Acyl carrier protein, here from an unclassified *Sphingomonas*, is a small helical protein that carries growing fatty acid chains. The nanobody in this post covers one acidic face of it, where aspartates and glutamates ring a patch of leucine, isoleucine and methionine. A binder for this face has two jobs: to answer the negative charge and to cover the greasy patch between the charges.

Every structure and binding outcome described here was computed by a structure prediction model, and none was measured in a lab. Residues are numbered straight along each chain as shown, not by an antibody scheme.

Target, acyl carrier protein: MIARQWLEESTVSILGCDPAKVTDSAELERDLGADSLDFLEIFMTAEDHFKIEIADDELTSVKSFGQAVALIESKVAPE

Starting nanobody: QVQLQESGGGLVQAGGSLRLSCAASGNTDDFRVAGWYRQAPGKEREFVAAIRWRGITGYADSVKGRFTISRDNAKNTVYLQMNSLKPEDTAVYYCASGAKRYWGQGTQVTVSS

Computed backbone of the complex, before any changes:
Amino acid sequence: MIARQWLEESTVSILGCDPAKVTDSAELERDLGADSLDFLEIFMTAEDHFKIEIADDELTSVKSFGQAVALIESKVAPE
Amino acid sequence: QVQLQESGGGLVQAGGSLRLSCAASGNTDDFRVAGWYRQAPGKEREFVAAIRWRGITGYADSVKGRFTISRDNAKNTVYLQMNSLKPEDTAVYYCASGAKRYWGQGTQVTVSS
């Protein structure tokens, strides 16, 4: 949950979108108004904050906020 | 804290090609995600293309298949290869980075019919 809350706040800050629209099914580009620079910036900012690396092939399948959260969480809390 | 300088604009006939360059100096951490925007007279600035330092790219629908963004990380430079140019591509093209905090001064592209 810490990663989710931070990512929600970061996404709202970068996109300037309504926080109420940032749902798990909301697509960053289609639904929240991100252009591709915004999309890539969201993940770069997360990499910096959480000290993680996200490979290009991991990003190509991410469309929704929920998918973004799941990807970040998979890298932040290694077992 | 990055400075951006565009180059490569000019006058070209419809169907032609141009290659724009955006050279970055200063803090290259702010250039890891970079892109191109354009603004035609009397219109709002619009997204064209973006690239991550590792190579993943994104494009506006209006330019897909015609424009290609690339980068040379050793030179801290991002390129926009523009093919099959149309008069509606006429605009000042801007390089941007750092979540759109940093912008170059722009380079004019004019496509004549």
């Amino acid at each position: 949950m810490i990663a989710r809350q931070w990512l929600e706040e970061s996404t709202v800050s970068i996109l300037g979108c309504d926080p109420a629209k940032v749902t798990d099914s909301a697509e960053l580009e289609r639904d929240l108004g991100a252009d591709s620079l915004d999309f890539l910036e969201i993940f770069m900012t997360a990499e910096d904050h959480f000290k993680i690396e996200i490979a290009d092939d991991e990003l190509t399948s991410v469309k929704s906020f929920g998918q973004a959260v799941a990807l970040i969480e998979s890298k932040v809390a290694p077992e | 804290q990055v400075q951006l300088q565009e180059s490569g604009g000019g006058l070209v006939q419809a169907g032609g090609s141009l290659r724009l360059s955006c050279a970055a100096s200063g803090n290259t951490d702010d250039f890891r995600v970079a892109g191109w925007y354009r603004q035609a007279p009397g219109k709002e600035r619009e997204f064209v293309a973006a690239i991550r330092w590792r190579g993943i790219t994104g494009y506006a629908d209006s330019v897909k298949g015609r424009f290609t963004i690339s980068r040379d990380n050793a030179k801290n430079t991002v390129y926009l290869q523009m093919n099959s140019l149309k008069p509606e591509d006429t605009a000042v093209y801007y390089c941007a980075s750092g979540a759109k905090r940093y912008w170059g001064q722009g380079t004019q592209v004019t496509v004549s019919s």

In the starting model, three binder arginines and a lysine handle much of the charge. R32 pairs with the target's D48, R52 with E47 and D56, R54 with E53, and K100 with D35 and D38. Between them, the binder's V33 and I56 lie against target leucines, L40 above all. Y37, F47 and A50 cover the stretch from D35 to L37, and A99 makes a backbone hydrogen bond to E41.

### I56L/G98Y

Binder residue I56, in CDR2, sits against the target's L40, D56 and L59, and its backbone hydrogen-bonds to D56. G98, in CDR3, only grazes E41. Does I56L/G98Y make this binder stickier to the target?

Yes, stickier, by the model's prediction, and this mutant becomes the current lead. L56 keeps every contact that I56 had. Y98 gains a backbone hydrogen bond to E41 and lies against M44, while the binder's R54 loses its packing against E53. The new tyrosine contacts may explain the gain, but the edits came together, so neither can be credited alone.

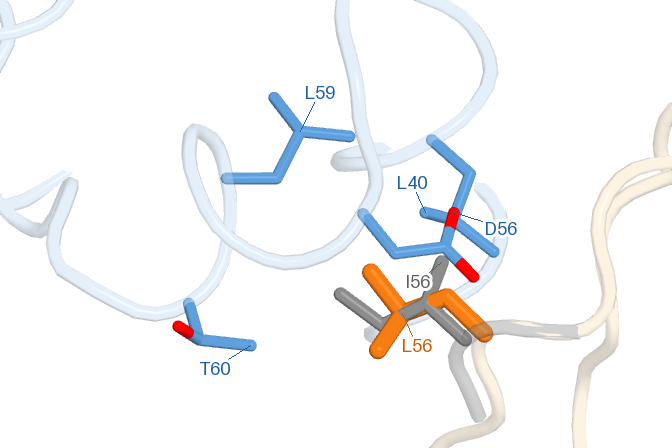
The I56L edit, with the old side chain in gray, the new one in orange and the target's L40, D56, L59 and T60 in blue. Throughout, dashed lines are the polar contacts of just the one model drawn; the text goes by what most predictions agree on, which may be fewer bonds.

### L56M

The same CDR2 position now holds leucine, which touches the target's L40, D56 and L59. Methionine is also nonpolar, but longer and more flexible. What's the likely effect of L56M?

Likely no real change in binding, so the current lead stays. M56 keeps all the leucine's contacts, including the backbone hydrogen bond to the target's D56, and also reaches T60. The extra contact brings no predicted benefit, perhaps because leucine already covers the greasy part of this spot.

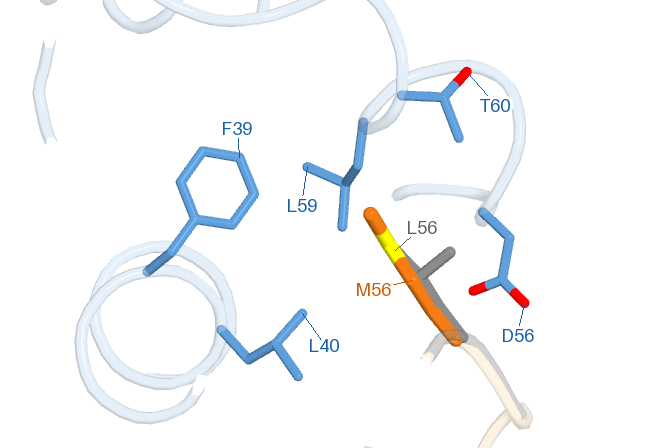
The L56M edit beside the target's F39, L40, D56, L59 and T60.

### A99N/K100R

Both edits fall in CDR3. A99 offers the target's E41 a backbone hydrogen bond, and K100 forms salt bridges with D35 and D38. Is binding to the target worse or better with A99N/K100R?

Worse, the model predicts, and the lead is unchanged. Yet N99 keeps the backbone bond to E41, and R100 keeps both salt bridges. The contacts don't explain the loss, and with two edits made at once there is no telling which one costs more.

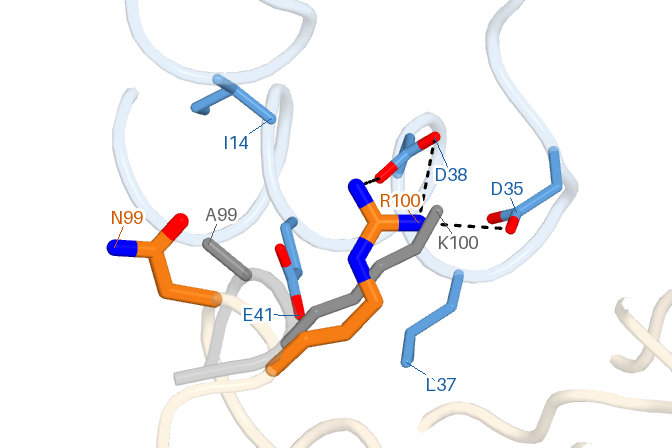
The K100R and A99N edits beside the target's I14, D35, L37, D38 and E41.

### A99Y

Here A99 changes on its own. Its contact with the target is still the backbone hydrogen bond to E41, and its side chain is only a methyl group. Would you expect A99Y to loosen this binder's hold on the target?

No, it is predicted to tighten it, and by a large margin. This mutant becomes the current lead. Y99 keeps the backbone bond to E41, packs against I14, E41 and M44, and forms a hydrogen bond to T45. The binder's R52 gives up its contact with L59. A likely reason is that tyrosine is big and aromatic enough to cover nonpolar I14 and M44, yet polar enough to suit T45.

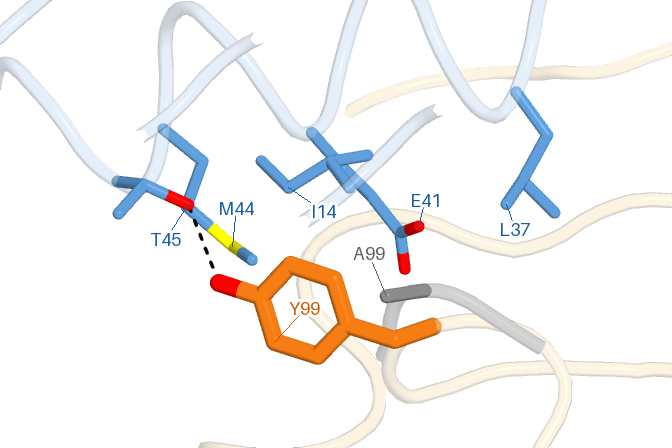
The A99Y edit beside the target's I14, L37, E41, M44 and T45.

### I51F

I51, in CDR2, sits at the margin of the interface and makes only slight contact with the target's L40. Is it true, as a colleague thinks, that the I51F mutant binds more poorly than the current lead?

Yes, the colleague's view matches the prediction, and the loss is large. The lead stays. F51 touches L40 as lightly as isoleucine did, but the binder's Y99 loses its packing on M44 and its hydrogen bond to T45. Y37 gains a contact with L37, which doesn't make up for it. The bulkier ring may fit poorly here and disturb its neighbors.

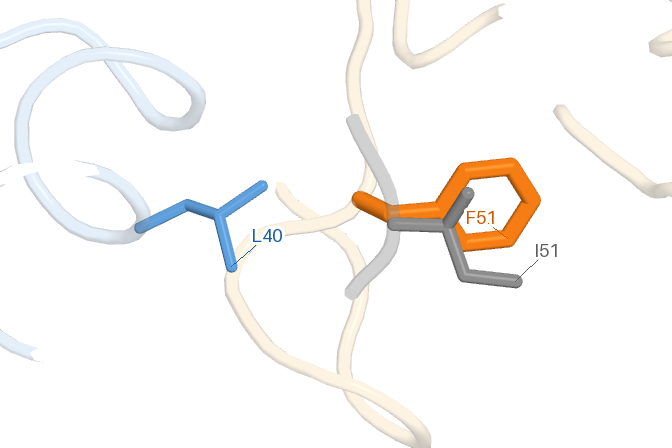
The I51F edit beside the target's L40.

### R54E

R54, in CDR2, forms a salt bridge with the target's E53. The edit replaces its positive charge with a negative one. Does R54E make this binder stickier to the target?

No, less sticky, according to the prediction, and the lead carries on. The salt bridge is gone, and E54 now sits near the target's D56, which carries the same charge. The binder's L56 also loses its contact with L40, though R52 picks up L59. Repulsion between like charges is the probable cause.

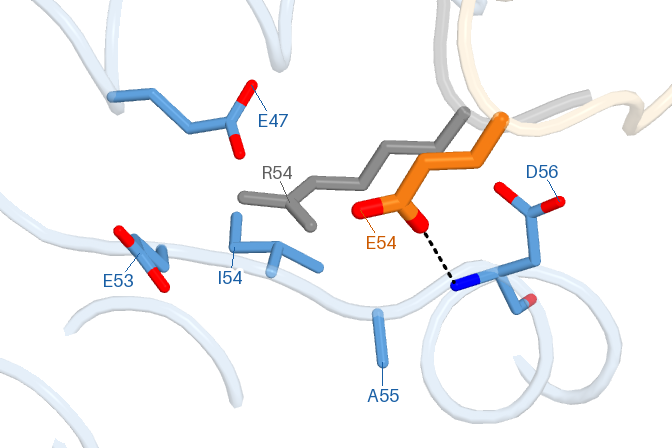
The R54E edit beside the target's E47, E53, I54, A55 and D56.

### A96P

A96 lies near the start of CDR3, with no more than a faint contact with the target's L37. What's the likely effect of A96P?

Likely a loss in binding, and a large one, so the lead is kept. P96 has no lasting contact with the target, and the effects reach further. V33 loses E41, L56 loses L40, and Y98 loses its backbone hydrogen bond to E41, while R52 gains L59. Proline restricts the backbone, which may keep the loop from settling as it did before.

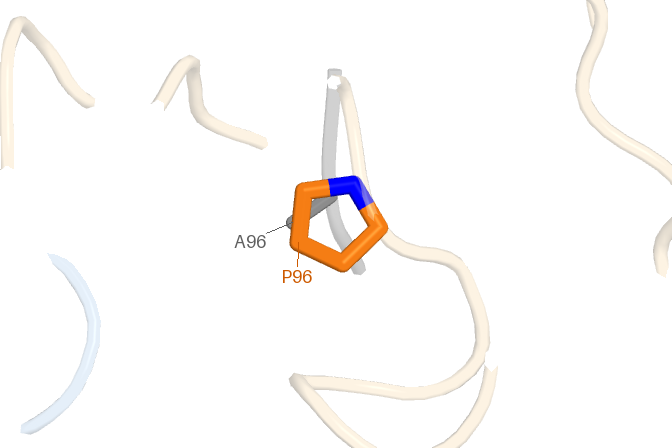
The A96P edit, with no target residue close enough to be drawn.

### A34Y/Y98H

A34, in CDR1, just reaches the target's L37. Y98, in CDR3, makes a backbone hydrogen bond to E41. Is binding to the target worse or better with A34Y/Y98H?

Worse, as predicted, and the lead stays put. Y34 touches L37 no more than alanine did, and H98 keeps the backbone bond to E41. The contacts give no reason for the drop, and the pairing hides which edit is responsible.

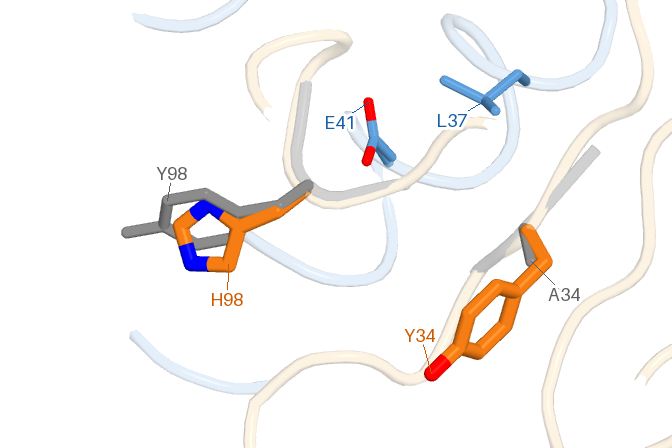
The Y98H and A34Y edits beside the target's L37 and E41.

### I51W

This edit returns to I51, the CDR2 residue with a marginal contact to the target's L40, and puts in the largest of the natural side chains. Would you expect I51W to loosen this binder's hold on the target?

Yes, the model expects it to loosen considerably, and the lead doesn't change. W51 isn't placed reliably, so its contacts can't be read. Size is a reasonable suspect, since phenylalanine at this position also came with a large predicted loss.

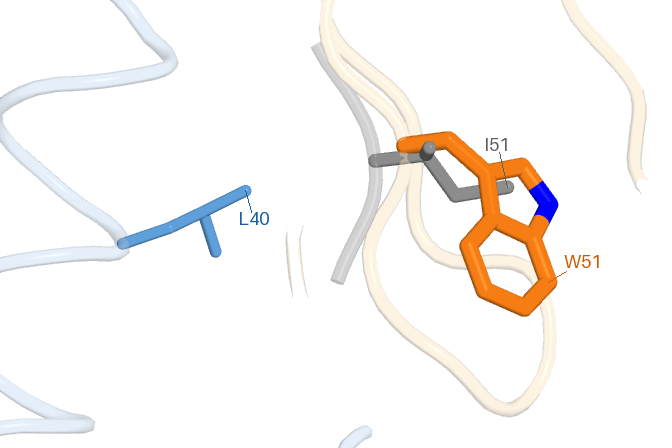
The I51W edit beside the target's L40.

### R52Y

R52, in CDR2, is one of the busiest residues in the lead. It packs on the target's L40, forms salt bridges with E47 and D56, and hydrogen-bonds to the backbone of I54. Is it true, as a colleague thinks, that the R52Y mutant binds more poorly than the current lead?

Yes, the prediction agrees with the colleague, and the lead remains. Y52 does make contacts: it packs on L40 and M44 and hydrogen-bonds to E47. The binder's R54 even takes over the salt bridge to D56 and the bond to I54's backbone. Still, tyrosine brings no positive charge, which probably matters beside so many acids.

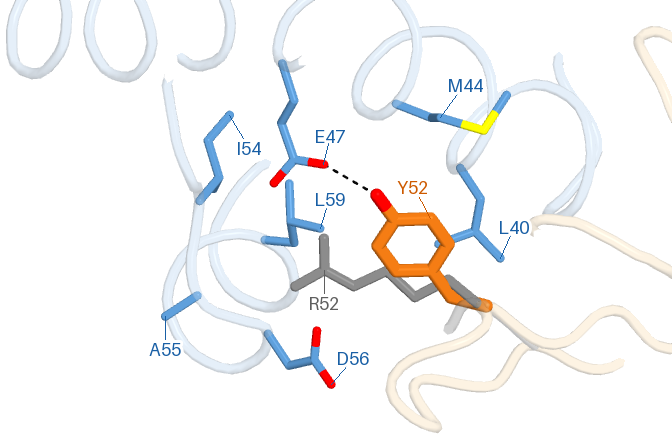
The R52Y edit beside the target's L40, M44, E47, I54, A55, D56 and L59.

### L56V/Y59L

Both edits are in CDR2. L56 packs on the target's L40, D56 and L59 and makes a backbone hydrogen bond to D56, while Y59 has only a light touch on S36. Does L56V/Y59L make this binder stickier to the target?

No, it is predicted to be much less sticky, and the lead holds its place. V56 still meets L40 and D56 but loses L59 and the backbone bond. L59 of the binder grazes S36 just as the tyrosine did, and R52 gains the target's L59. Valine's shorter side chain may be part of the problem, though the two edits can't be separated here.

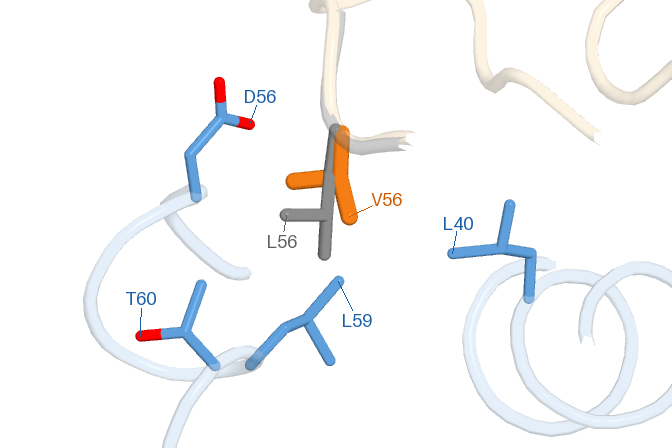
The L56V edit beside the target's L40, D56, L59 and T60.

### A34F

A34 comes up again, this time by itself. In the lead it makes only passing contact with the target's L37. What's the likely effect of A34F?

Likely a loss in binding, predicted to be large, and the lead is retained. F34 has the same faint contact with L37, and the binder's Y37 even gains packing on that leucine. Nothing in the contacts accounts for the drop. Phenylalanine is much larger than alanine, so crowding is possible, but that is a guess.

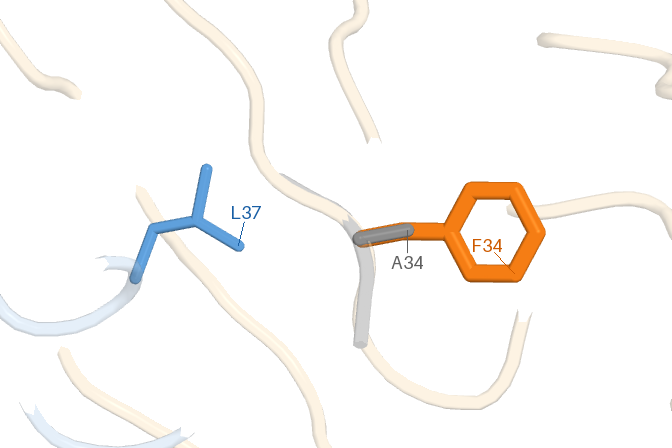
The A34F edit beside the target's L37.

### Y99T

Y99 packs on the target's I14, E41 and M44, bonds to E41 through its backbone, and hydrogen-bonds to T45. Threonine keeps a hydroxyl but drops the ring. Is binding to the target worse or better with Y99T?

Worse, and by a wide predicted margin, so the lead stands. T99 keeps the backbone bond and some packing on E41, but loses I14, M44 and T45. Elsewhere, Y98 gains M44 and R52 gains L59, while L56 loses L40. It seems a small polar side chain can't cover the nonpolar surface that the tyrosine reached.

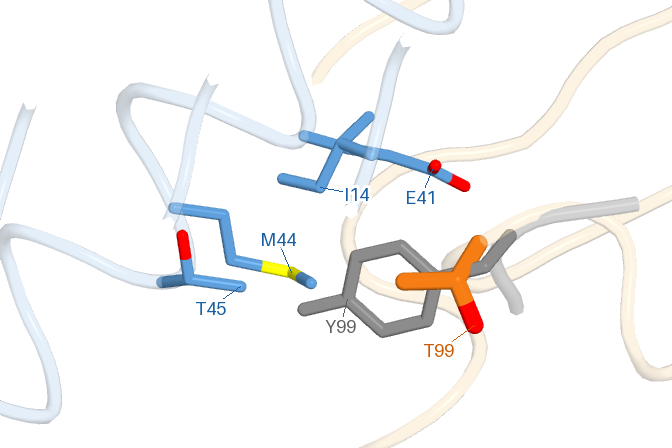
The Y99T edit beside the target's I14, E41, M44 and T45.

### L56D

L56 of the binder is in contact with the target's L40, D56 and L59, plus a backbone hydrogen bond to D56. The edit makes it an aspartate. Would you expect L56D to loosen this binder's hold on the target?

Yes, the predicted hold loosens a great deal, and the lead goes forward unchanged. The binder's new aspartate still touches the target's D56, but that puts two negative charges close together. The contacts with L40 and L59 disappear, along with the backbone bond. A charged side chain suits neither the leucines nor the acid here, which likely explains the loss.

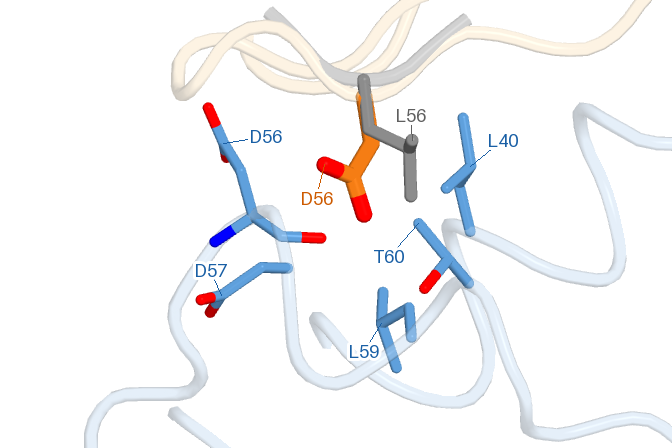
The L56D edit beside the target's L40, D56, D57, L59 and T60.

### A34P

At CDR1's A34, with its slight contact to the target's L37, proline is the next replacement. Is it true, as a colleague thinks, that the A34P mutant binds more poorly than the current lead?

Yes, the model sides with the colleague and predicts a large loss. The lead is still the one to build on. P34 has no dependable position in the model, so there are no new contacts to interpret. Proline's limits on the backbone may be to blame.

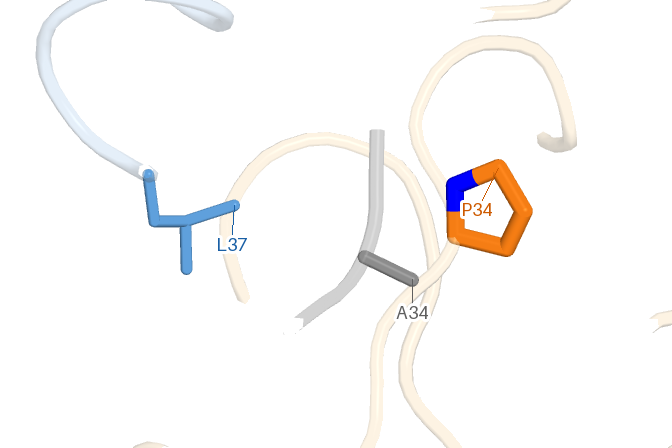
The A34P edit beside the target's L37.

### R32L/R52K

R32, in CDR1, packs on the target's M44 and forms a salt bridge with D48. R52 packs on L40, pairs with E47 and D56, and bonds to the backbone of I54. Does R32L/R52K make this binder stickier to the target?

No, much less sticky, the model predicts, and the lead is untouched. L32 keeps M44 but has no charge to offer D48. K52 keeps L40 and the salt bridge to D56, but loses E47 and I54. The binder's K100 also drops its packing on L37. Fewer charge pairs on an acidic face is a plausible reason, with the blame shared between two edits.

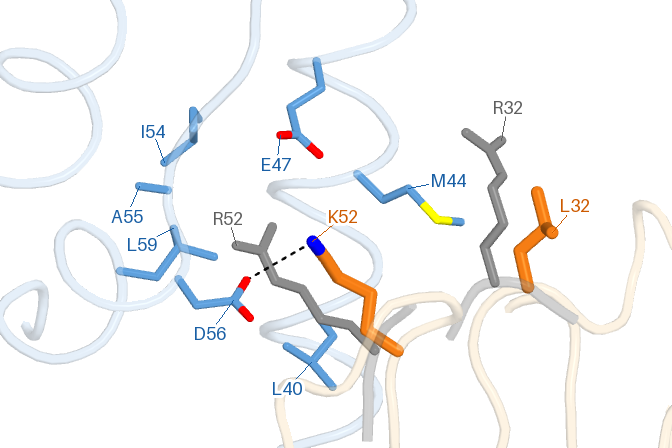
The R52K and R32L edits beside the target's L40, M44, E47, I54, A55, D56 and L59.

### Y59Q

Y59, in CDR2, has a faint contact with the target's S36 and nothing more. What's the likely effect of Y59Q?

Likely no real change, so the current lead stays as it is. Q59 touches S36 just as lightly. With so little contact at stake, the residue probably contributes little directly.

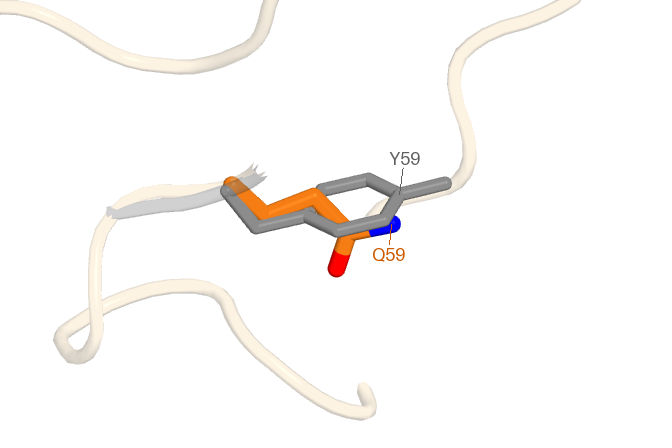
The Y59Q edit, with no target residue close enough to be drawn.

### The design that comes out on top

The overall best is the A99Y mutant built on I56L/G98Y, so it differs from the starting nanobody by I56L/G98Y/A99Y. It is predicted to bind far better than the start, and its modelled interface is a confident one.

Best design: QVQLQESGGGLVQAGGSLRLSCAASGNTDDFRVAGWYRQAPGKEREFVAAIRWRGLTGYADSVKGRFTISRDNAKNTVYLQMNSLKPEDTAVYYCASYYKRYWGQGTQVTVSS

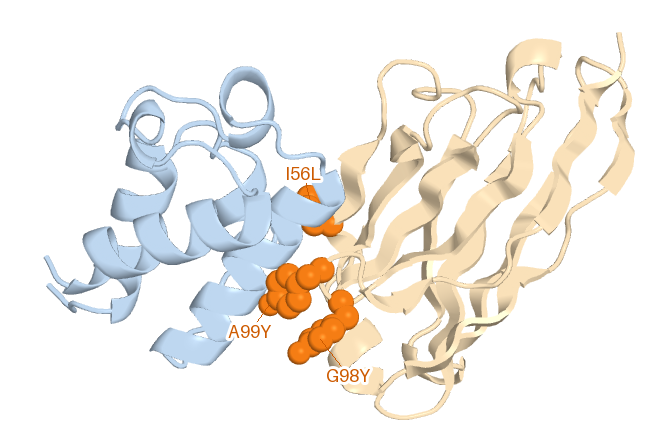
The whole complex, with the target in pale blue, the binder in pale orange and the side chains that differ from the start as orange spheres.

### What this target wants from a binder

The predictions favor a large aromatic side chain with a polar group at position 99. Tyrosine there reaches the target's I14, M44 and T45, and it is strongly preferred over both alanine and threonine.

Position 56 calls for a nonpolar side chain long enough to span L40 and L59. Leucine and methionine are predicted to do equally well, and aspartate is strongly disfavored. Valine also fared badly, but only alongside Y59L.

Around these, the acidic face favors positive charge. Arginine is preferred over glutamate at 54 and over tyrosine at 52. Lysine at 52 and the loss of R32 were tried only together, so their separate costs are unknown. K100 pairs with D35 and D38, but its one replacement, arginine, came with A99N, so how strictly lysine is needed stays open. Y98 is just as uncertain, since it was never changed alone.

Positions with little target contact can still matter. The predictions favor keeping isoleucine at 51 rather than phenylalanine or tryptophan, alanine at 34 rather than phenylalanine or proline, and alanine at 96 rather than proline. Position 59, by contrast, accepts glutamine at no predicted cost.

In short, the predictions favor covering the greasy patch, meeting the acids with positive charge, and keeping negative charge away from D56. They advise against bulk or proline at the quiet positions nearby.